# Nanobody edits against a RelE/ParE family toxin

The surface covered by this nanobody ran from a tryptophan-bearing helix near the target's N-terminus, across a short aromatic strand, to a polar loop and the start of the following helix. The target was a type II toxin-antitoxin system RelE/ParE family toxin from Gammaproteobacteria, and the binder was a 121-residue VHH.

Target sequence: MRIYKSKWFTKWAEKEGLTDDALKAAVDEMEKGLIDADLGGHVYKKRAPIEGQGKSSGLRTILAFKVGNKAFFMYGFPKNARDNIDSKELKALKLMAKELLGYSNAQLKNALQSGSMVEVK

Starting nanobody: QLQLVESGGGLVQAGGSMRLSCAASGTIDGKWMGWHRQAPGKQRELVARISPVVTDYDDSVKGRFTISRDNTKNTVYLQMNSLKVEDTAVYYCAAPDPRYRSSSGGKYAYWGQGTQVTVSS

Modelled complex:
């Protein structure tokens, strides 16, 4: 499974303490069918643990676009937020998922080279 | 408790430009932030809102106003171009209840004190 983050998600995850290891674990669970919601259009909700100091550890709800052997993390929810998605926001996320589904390997390579996407290793 | 402080308002001639700022006392990351305005004798109306993935504008300001955010400074901006006399209002920054990332139906929990924008002919 190849895992990618958007530029925005990368900054957000760093700020929240959501590590690349947590993203890998979330994808492994999703491959086993352990998801929190299927929103349609290859968009899935998943809860992932954050790195915390002592008792401040918790979960974050994140959205993954999962297609074939690729997962893309584009969006996350703030601490203690209800994981409601505005209808315009969900529509935009589904369009982004559809666009990413159409990417060739060359297009994905270009996104990585430009820094608009980051691969999780 | 989140505090919001608007600045940047004032007097401007029609056709002019102005940039409003909204400084938040805490993180705005992942949240729908909004700008609203209230003209004399009218109800407060949504002008623009921003999430990590979308911006959304009232039809009356599309193409003239741009909302943006700087999550490292916890600040939201409203760039207003091609101002018209009907844009005269008190402009308010708004944030959702911390338990929600968005304010479905336009209901925000936190409001600034507002900044006056006056557009003269």
């Amino acid at each position: 499974m190849r895992i990618y983050k958007s530029k925005w998600f990368t900054k957000w995850a760093e700020k929240e303490g959501l590590t690349d290891d947590a993203l890998k674990a979330a994808v492994d669970e999703m491959e086993k069918g352990l998801i929190d919601a299927d929103l349609g259009g290859h968009v899935y909700k998943k809860r992932a643990p954050i790195e915390g100091q002592g008792k401040s550890s918790g979960l974050r709800t994140i959205l993954a676009f999962k297609v074939g052997n690729k997962a893309f993390f584009m969006y996350g929810f703030p601490k203690n937020a209800r994981d409601n998605i505005d209808s315009k926001e969900l529509k935009a996320l589904k369009l982004m998922a559809k666009e990413l589904l159409g990417y060739s390997n060359a297009q994905l390579k270009n996104a990585l080279q430009s820094g608009s996407m980051v691969e999780v290793k | 408790q989140l505090q919001l402080v608007e600045s940047g308002g004032g007097l401007v001639q029609a056709g002019g430009s102005m940039r409003l700022s909204c400084a938040a006392s805490g993180t705005i990351d992942g949240k729908w932030m909004g700008w609203h305005r209230q003209a004399p004798g009218k109800q407060r109306e949504l002008v623009a809102r921003i999430s990590p993935v979308v911006t959304d504008y009232d039809d009356s300001v599309k193409g003239r106003f741009t909302i943006s955010r700087d999550n490292t400074k916890n600040t939201v901006y409203l760039q207003m171009n091609s101002l018209k006399v009907e844009d005269t209002a008190v402009y308010y920054c708004a944030a959702p209840d911390p338990r929600y990332r968005s304010s479905s139906g336009g209901k925000y929990a936190y409001w600034g004190q507002g900044t006056q924008v006056t557009v003269s002919s």

Every structure and every effect on binding described here came from computation rather than experiment. Each trial was made on, and compared with, the best design so far, called the parent.

## Trial 1: S51L/V54I/R99L/R101K

In the binder's CDR2, Ser51 hydrogen-bonded to target Glu89 and Val54 rested against it. In CDR3, Arg99 sat near the like-charged target Arg82, while Arg101 lay against target Tyr75 and Phe77, hydrogen-bonding to the tyrosine and forming a salt bridge with Glu89.

The variant ranked worse and was dropped. It could not be placed confidently on the target. Disturbing two polar links to target Glu89 may have contributed, but no edit was isolated.

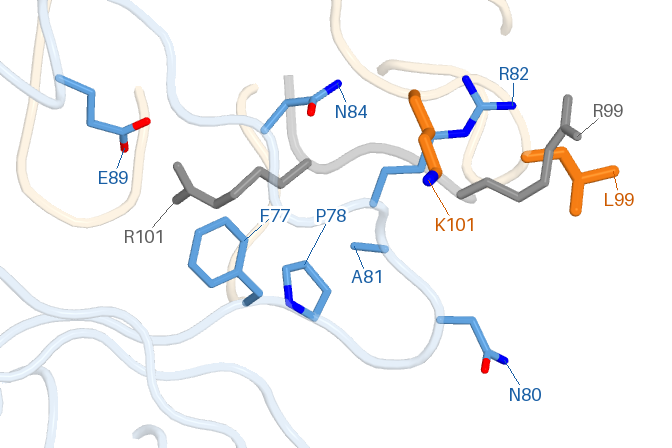
R101K and R99L laid onto the parent's pose near target Phe77, Arg82 and Glu89, with old side chains gray, new ones orange and target residues blue. Dashes in these pictures mark polar contacts in a single prediction; the discussion ignores those that don't recur across predictions.

## Trial 2: R49H/Y100F

Binder Arg49 in CDR2 formed a salt bridge with target Asp86, and binder Tyr100 in CDR3 leaned on target Arg82 and hydrogen-bonded to it.

Predicted affinity was lower, so the starting design remained the parent. No reliable pose emerged. Histidine is shorter than arginine and mostly neutral, and phenylalanine lacks a hydroxyl, so either edit could have cost a polar contact.

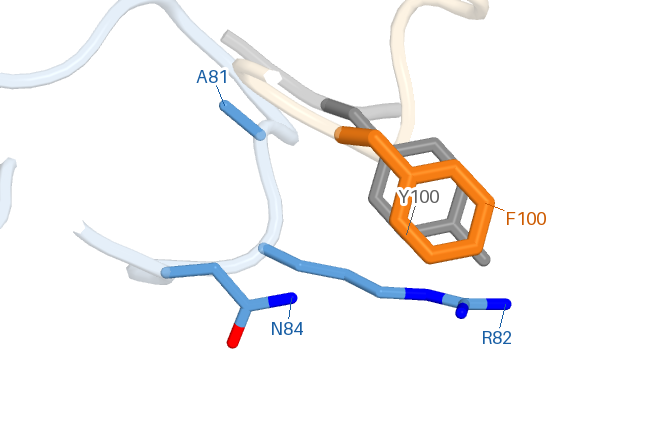
Y100F laid onto the parent's pose, beside target Ala81, Arg82 and Asn84.

## Trial 3: R49Y/P52Y/V53I/R101K

In CDR2, Arg49 paired with target Asp86, Pro52 touched target Trp8 and Tyr75, and Val53 touched target Tyr75 and Glu89. From CDR3, Arg101 reached target Tyr75, Phe77 and Glu89.

The modelled interface improved greatly, and all four edits were carried forward. The pose shifted. Binder Tyr52 now nestled against target Trp8, Trp12, Tyr75 and Phe77, with binder Ile53 alongside on Tyr75. Binder Tyr49 hydrogen-bonded to target Asp86 and lay against it and Lys88, while binder Lys101 only grazed target Asp83 and Asn84.

CDR1 also gained contacts: the Gly30 backbone hydrogen-bonded to target Arg82, Lys31 bonded to the backbone of target Ala81, and Trp32 settled against target Arg82. Binder Arg99 no longer sat near that arginine, and binder Asp56 and Tyr100 lost some packing. A tyrosine plausibly suited the target's aromatic cluster better than a small proline did, but the credit belonged to the set.

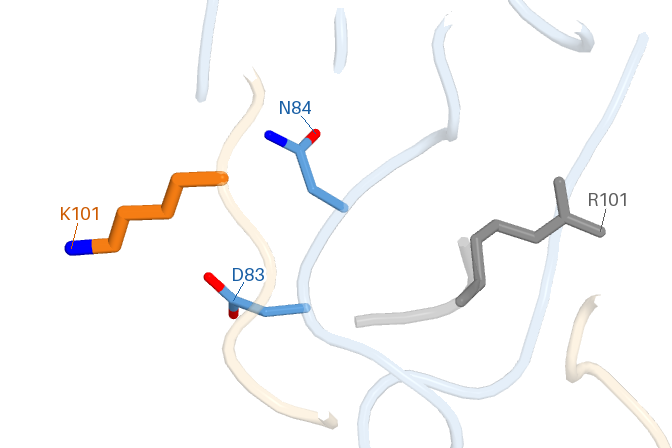
R101K near target Asp83 and Asn84, with the old binder laid onto the new pose.

## Trial 4: G30D

Gly30 in CDR1 used its backbone to hydrogen-bond to target Arg82. The edit added a short acidic side chain there.

This design ranked far worse and was discarded, and its placement on the target was uncertain. Although an aspartate might seem a natural partner for arginine, the site probably either lacked room for it or needed a backbone shape that glycine adopts most easily.

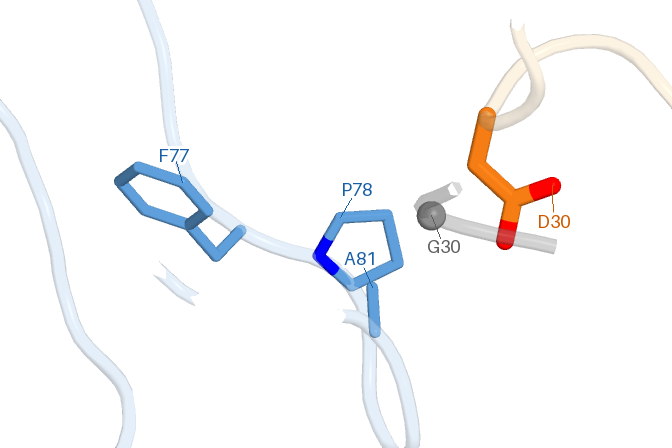
G30D with target Phe77, Pro78 and Ala81.

## Trial 5: P98K/K107N

Both edits lay in CDR3. Pro98 shared a backbone-to-backbone hydrogen bond with target Asp83, and Lys107 formed a salt bridge with target Asp86.

Predicted affinity was higher, and the variant became the parent. Binder Lys98 kept the backbone bond, added a salt bridge to target Asp83 and lay along target Asn80 and Arg82, though it came near the positive target Lys79. Binder Asn107 had no consistent contact. Elsewhere in CDR3, Lys101 and the Arg99 backbone engaged target Asn84, and Ser102 hydrogen-bonded to target Ser87. A closer fit along the target's loop apparently outweighed the lost salt bridge.

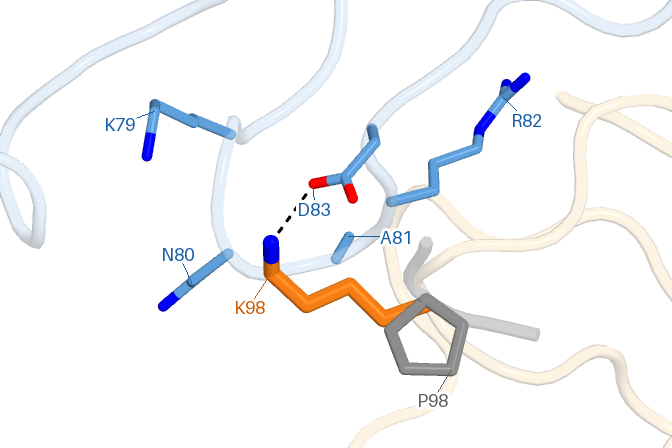
P98K beside the target stretch from Lys79 to Asp83.

## Trial 6: K98P

This edit restored binder Pro98 while keeping Asn107. The outgoing lysine touched target Asn80 and Arg82 and held target Asp83 through both backbone and charge.

The modelled interface deteriorated sharply, so Lys98 stayed. Proline only brushed target Arg82 and Asp83. The effect reached CDR2, where Tyr52 lost target Trp12 and Phe77, and Ile53 lost target Trp8. This single edit suggested that the lysine had driven the preceding gain, perhaps by steadying the whole pose.

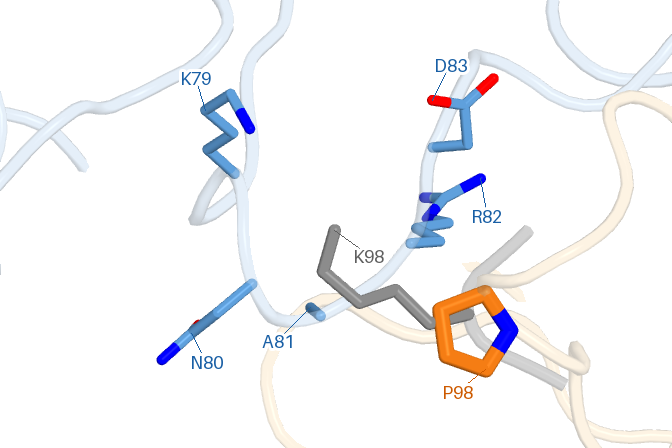
K98P with target Lys79, Asn80, Arg82 and Asp83.

## Trial 7: Y52P/K98P

Two binder positions went back to proline: Tyr52, which contacted target Trp8, Trp12, Tyr75 and Phe77, and Lys98, which paired with target Asp83.

The pair ranked far worse and was not kept. Binder Pro52 reached only target Trp8 and Tyr75, and binder Pro98 skimmed target Asn80 through Asp83. Binder Ile53 picked up target Glu89, but the hydrogen bonds from binder Lys31 and Arg99 disappeared. Less aromatic coverage may have hurt, although K98P alone had already caused a large drop.

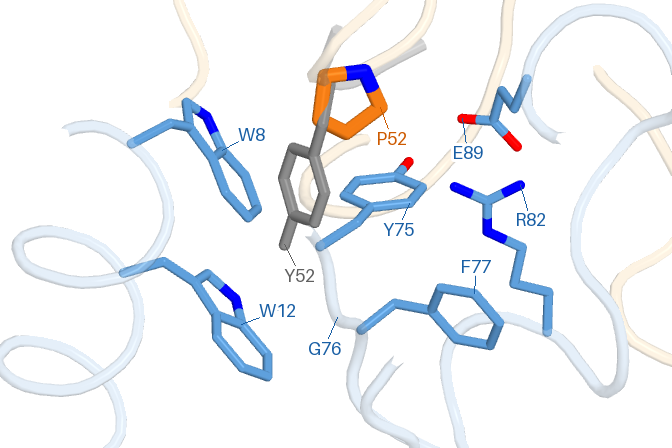
Y52P among target Trp8, Trp12, Tyr75 and Phe77.

## Trial 8: W32R/R99Q

Trp32 in CDR1 lay against target Arg82 and Asp86, and Arg99 in CDR3 bonded through its backbone to target Asn84.

Predicted affinity was much lower, and the parent stood. The variant had no dependable pose. Glutamine could in principle keep a backbone bond, so the likelier cause was trading a broad ring for a positive charge beside target Arg82, though the edits were not separated.

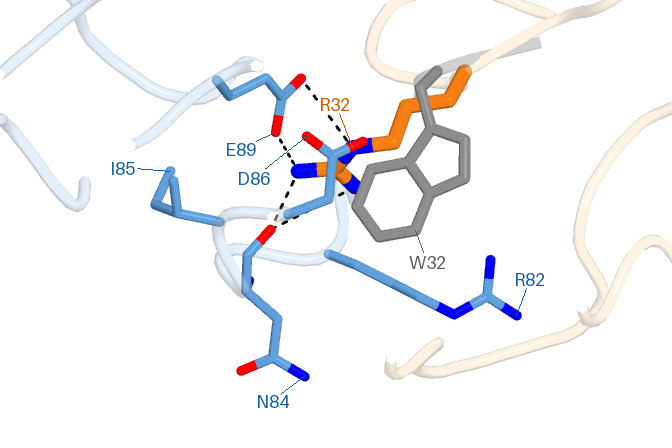
W32R with target Arg82, Asn84, Asp86 and Glu89.

## Trial 9: Y52R/R99V

Binder Tyr52 sat in the target's aromatic cluster, and binder Arg99 made its backbone bond to target Asn84.

The result ranked far worse and was set aside, with no clear placement on the target. Arginine can stack on aromatic rings, but it may have filled this cluster less well than tyrosine. The branched valine could also have distorted CDR3.

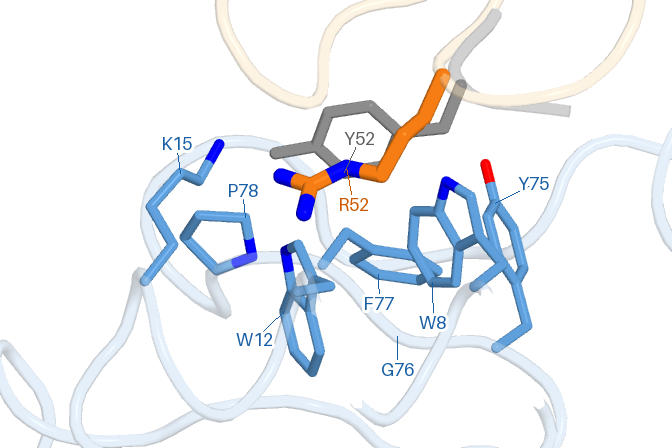
Y52R laid onto the parent's pose, near target Trp8, Trp12, Tyr75 and Phe77.

## Trial 10: G30D/I53M/S102A/S104W

These edits spanned all three CDRs. The Gly30 backbone bonded to target Arg82, and Ile53 fitted against target Trp8, Tyr75 and Leu93. Binder Ser102 hydrogen-bonded to target Ser87, which binder Ser104 touched lightly.

The modelled interface deteriorated greatly, and none of the edits was retained. No trustworthy pose was found. G30D had done similar damage alone, so little could be inferred about the other three.

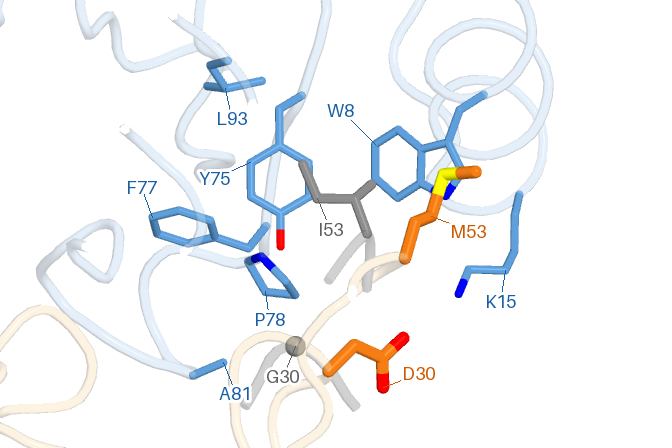
I53M and G30D laid onto the parent's pose, with target Trp8, Tyr75, Phe77, Ala81 and Leu93.

## Trial 11: Y100S

Binder Tyr100 had stopped resting on target Arg82 when the pose shifted, and now contributed a backbone hydrogen bond to target Asn84.

The serine variant ranked better and became the parent. It kept that bond, while binder Lys98 lost its packing against target Asn80, as did binder Lys101 against target Asn84. The contacts did not explain the gain. Possibly a small polar residue was easier to accommodate than a ring with no partner.

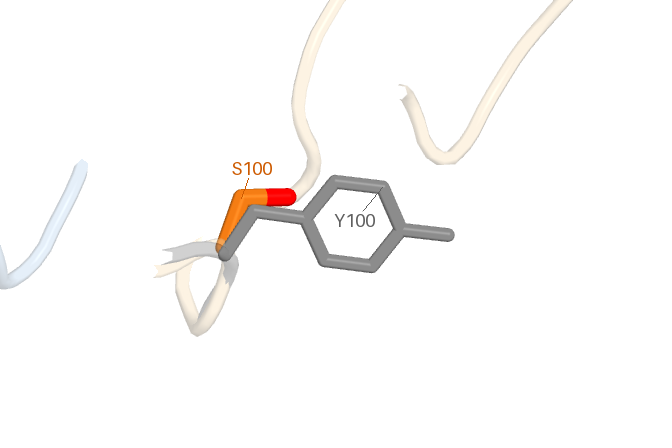
Y100S, with no target residue close enough to be drawn.

## Trial 12: S103A

Ser103 in CDR3 hydrogen-bonded to target Asp86 through both its backbone and its side chain. The edit removed the hydroxyl.

Predicted affinity was far lower, so the serine was retained. Alanine preserved only the backbone bond. The hydroxyl's bond to the carboxylate therefore appeared to be an important anchor for this part of CDR3.

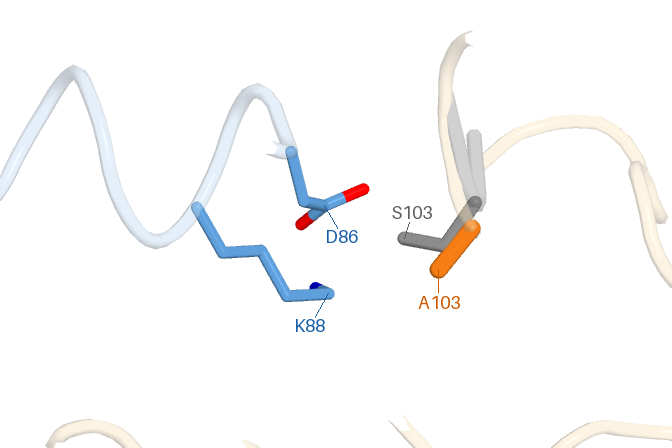
S103A with target Asp86 and Lys88.

## Trial 13: K98P

Proline was tried again at binder position 98, now in a parent carrying Ser100. Lys98 lay against target Arg82 and Asp83, with a backbone bond and a salt bridge to the latter.

The variant ranked far worse and was rejected. This time it could not be positioned with confidence. As before, the likely cause was loss of the long, positive side chain that paired with target Asp83.

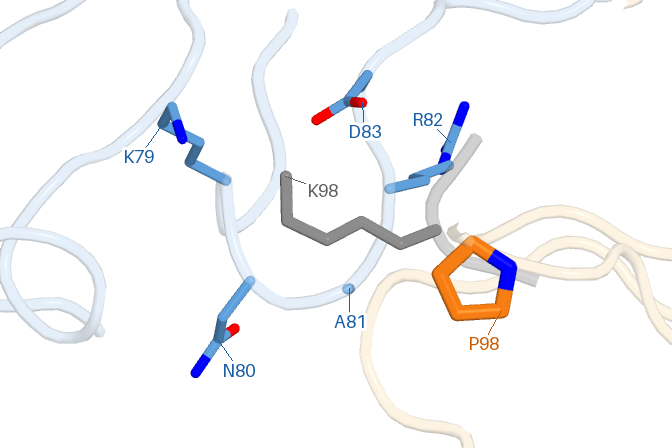
K98P laid onto the parent's pose, beside target Lys79 through Asp83.

## Trial 14: G30E

Binder Gly30, still bonded through its backbone to target Arg82, was changed to glutamate.

The modelled interface deteriorated severely, leaving the parent in place and no convincing pose to inspect. Both acidic residues had now fared badly here. That fitted a need for glycine's size or flexibility, but an unwelcome negative charge could also explain it.

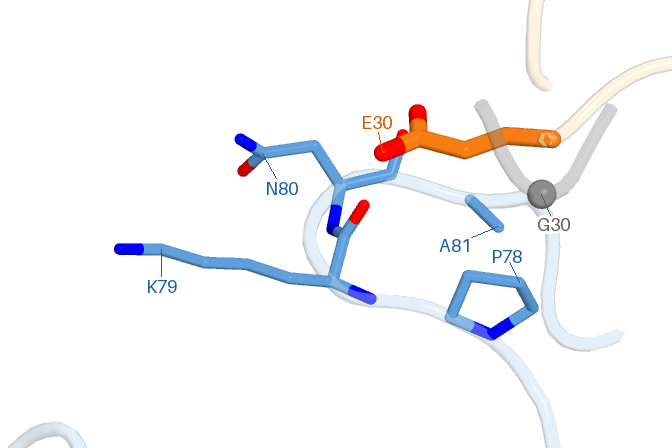
G30E with target Pro78, Lys79, Asn80 and Ala81.

## Trial 15: K31R/S102G

Lys31 in CDR1 hydrogen-bonded to the backbone of target Ala81, and Ser102 in CDR3 bonded to target Ser87.

Predicted affinity was lower, and neither edit was kept. Binder Arg31 made only glancing contact with target Ala81 and Arg82, as did binder Gly102 with target Asp86 and Ser87. Binder Ser103 also lost its side-chain bond to target Asp86. The missing hydrogen bonds probably explained the decline, with each edit's share unknown.

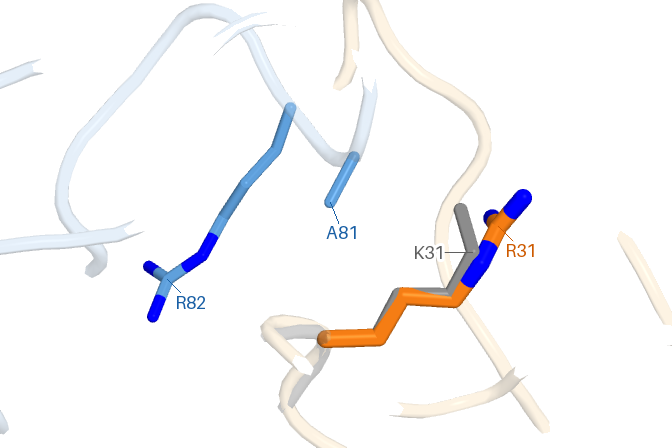
K31R with target Ala81 and Arg82.

## Final design: R49Y/P52Y/V53I/P98K/Y100S/R101K/K107N

The best design combined the edits of trials 3, 5 and 11. It ranked far better than the start, and its interface was predicted with confidence.

Final sequence: QLQLVESGGGLVQAGGSMRLSCAASGTIDGKWMGWHRQAPGKQRELVAYISYIVTDYDDSVKGRFTISRDNTKNTVYLQMNSLKVEDTAVYYCAAPDKRSKSSSGGNYAYWGQGTQVTVSS

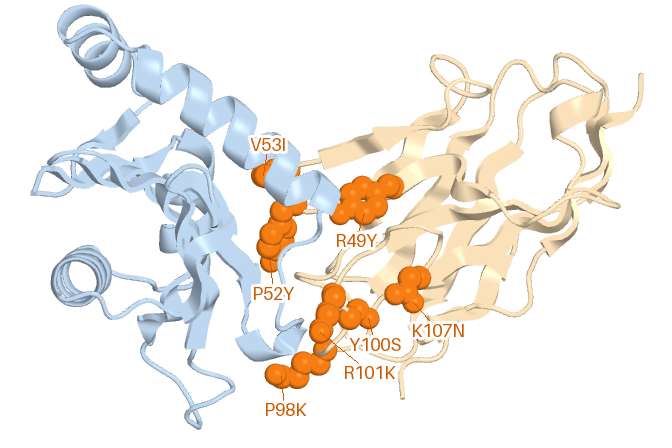
The whole final complex, with the target pale blue, the binder pale orange and side chains that differ from the start as orange spheres.

## What the predictions favored

The clearest preferences, each supported by single edits, lay along the target's polar loop. The predictions favored lysine at binder position 98 to pair with target Asp83, a serine hydroxyl at 103 for target Asp86, and glycine at 30 near target Arg82. At binder position 100, where only the backbone bonded, serine was preferred to tyrosine.

Grouped edits and modelled contacts pointed to an aromatic ring at binder position 52 and a branched hydrophobic residue at 53 for the target's aromatic cluster. They also supported binder Trp32 against target Arg82, binder Tyr49 against target Asp86 and Lys88, and hydrogen-bonding side chains at binder positions 31 and 102.

The changes to avoid in the binder were acidic residues at 30, proline at 98 and loss of the hydroxyl at 103. Arginine in place of the rings at 32 or 52 also looked unfavorable, though each was tried only alongside another edit.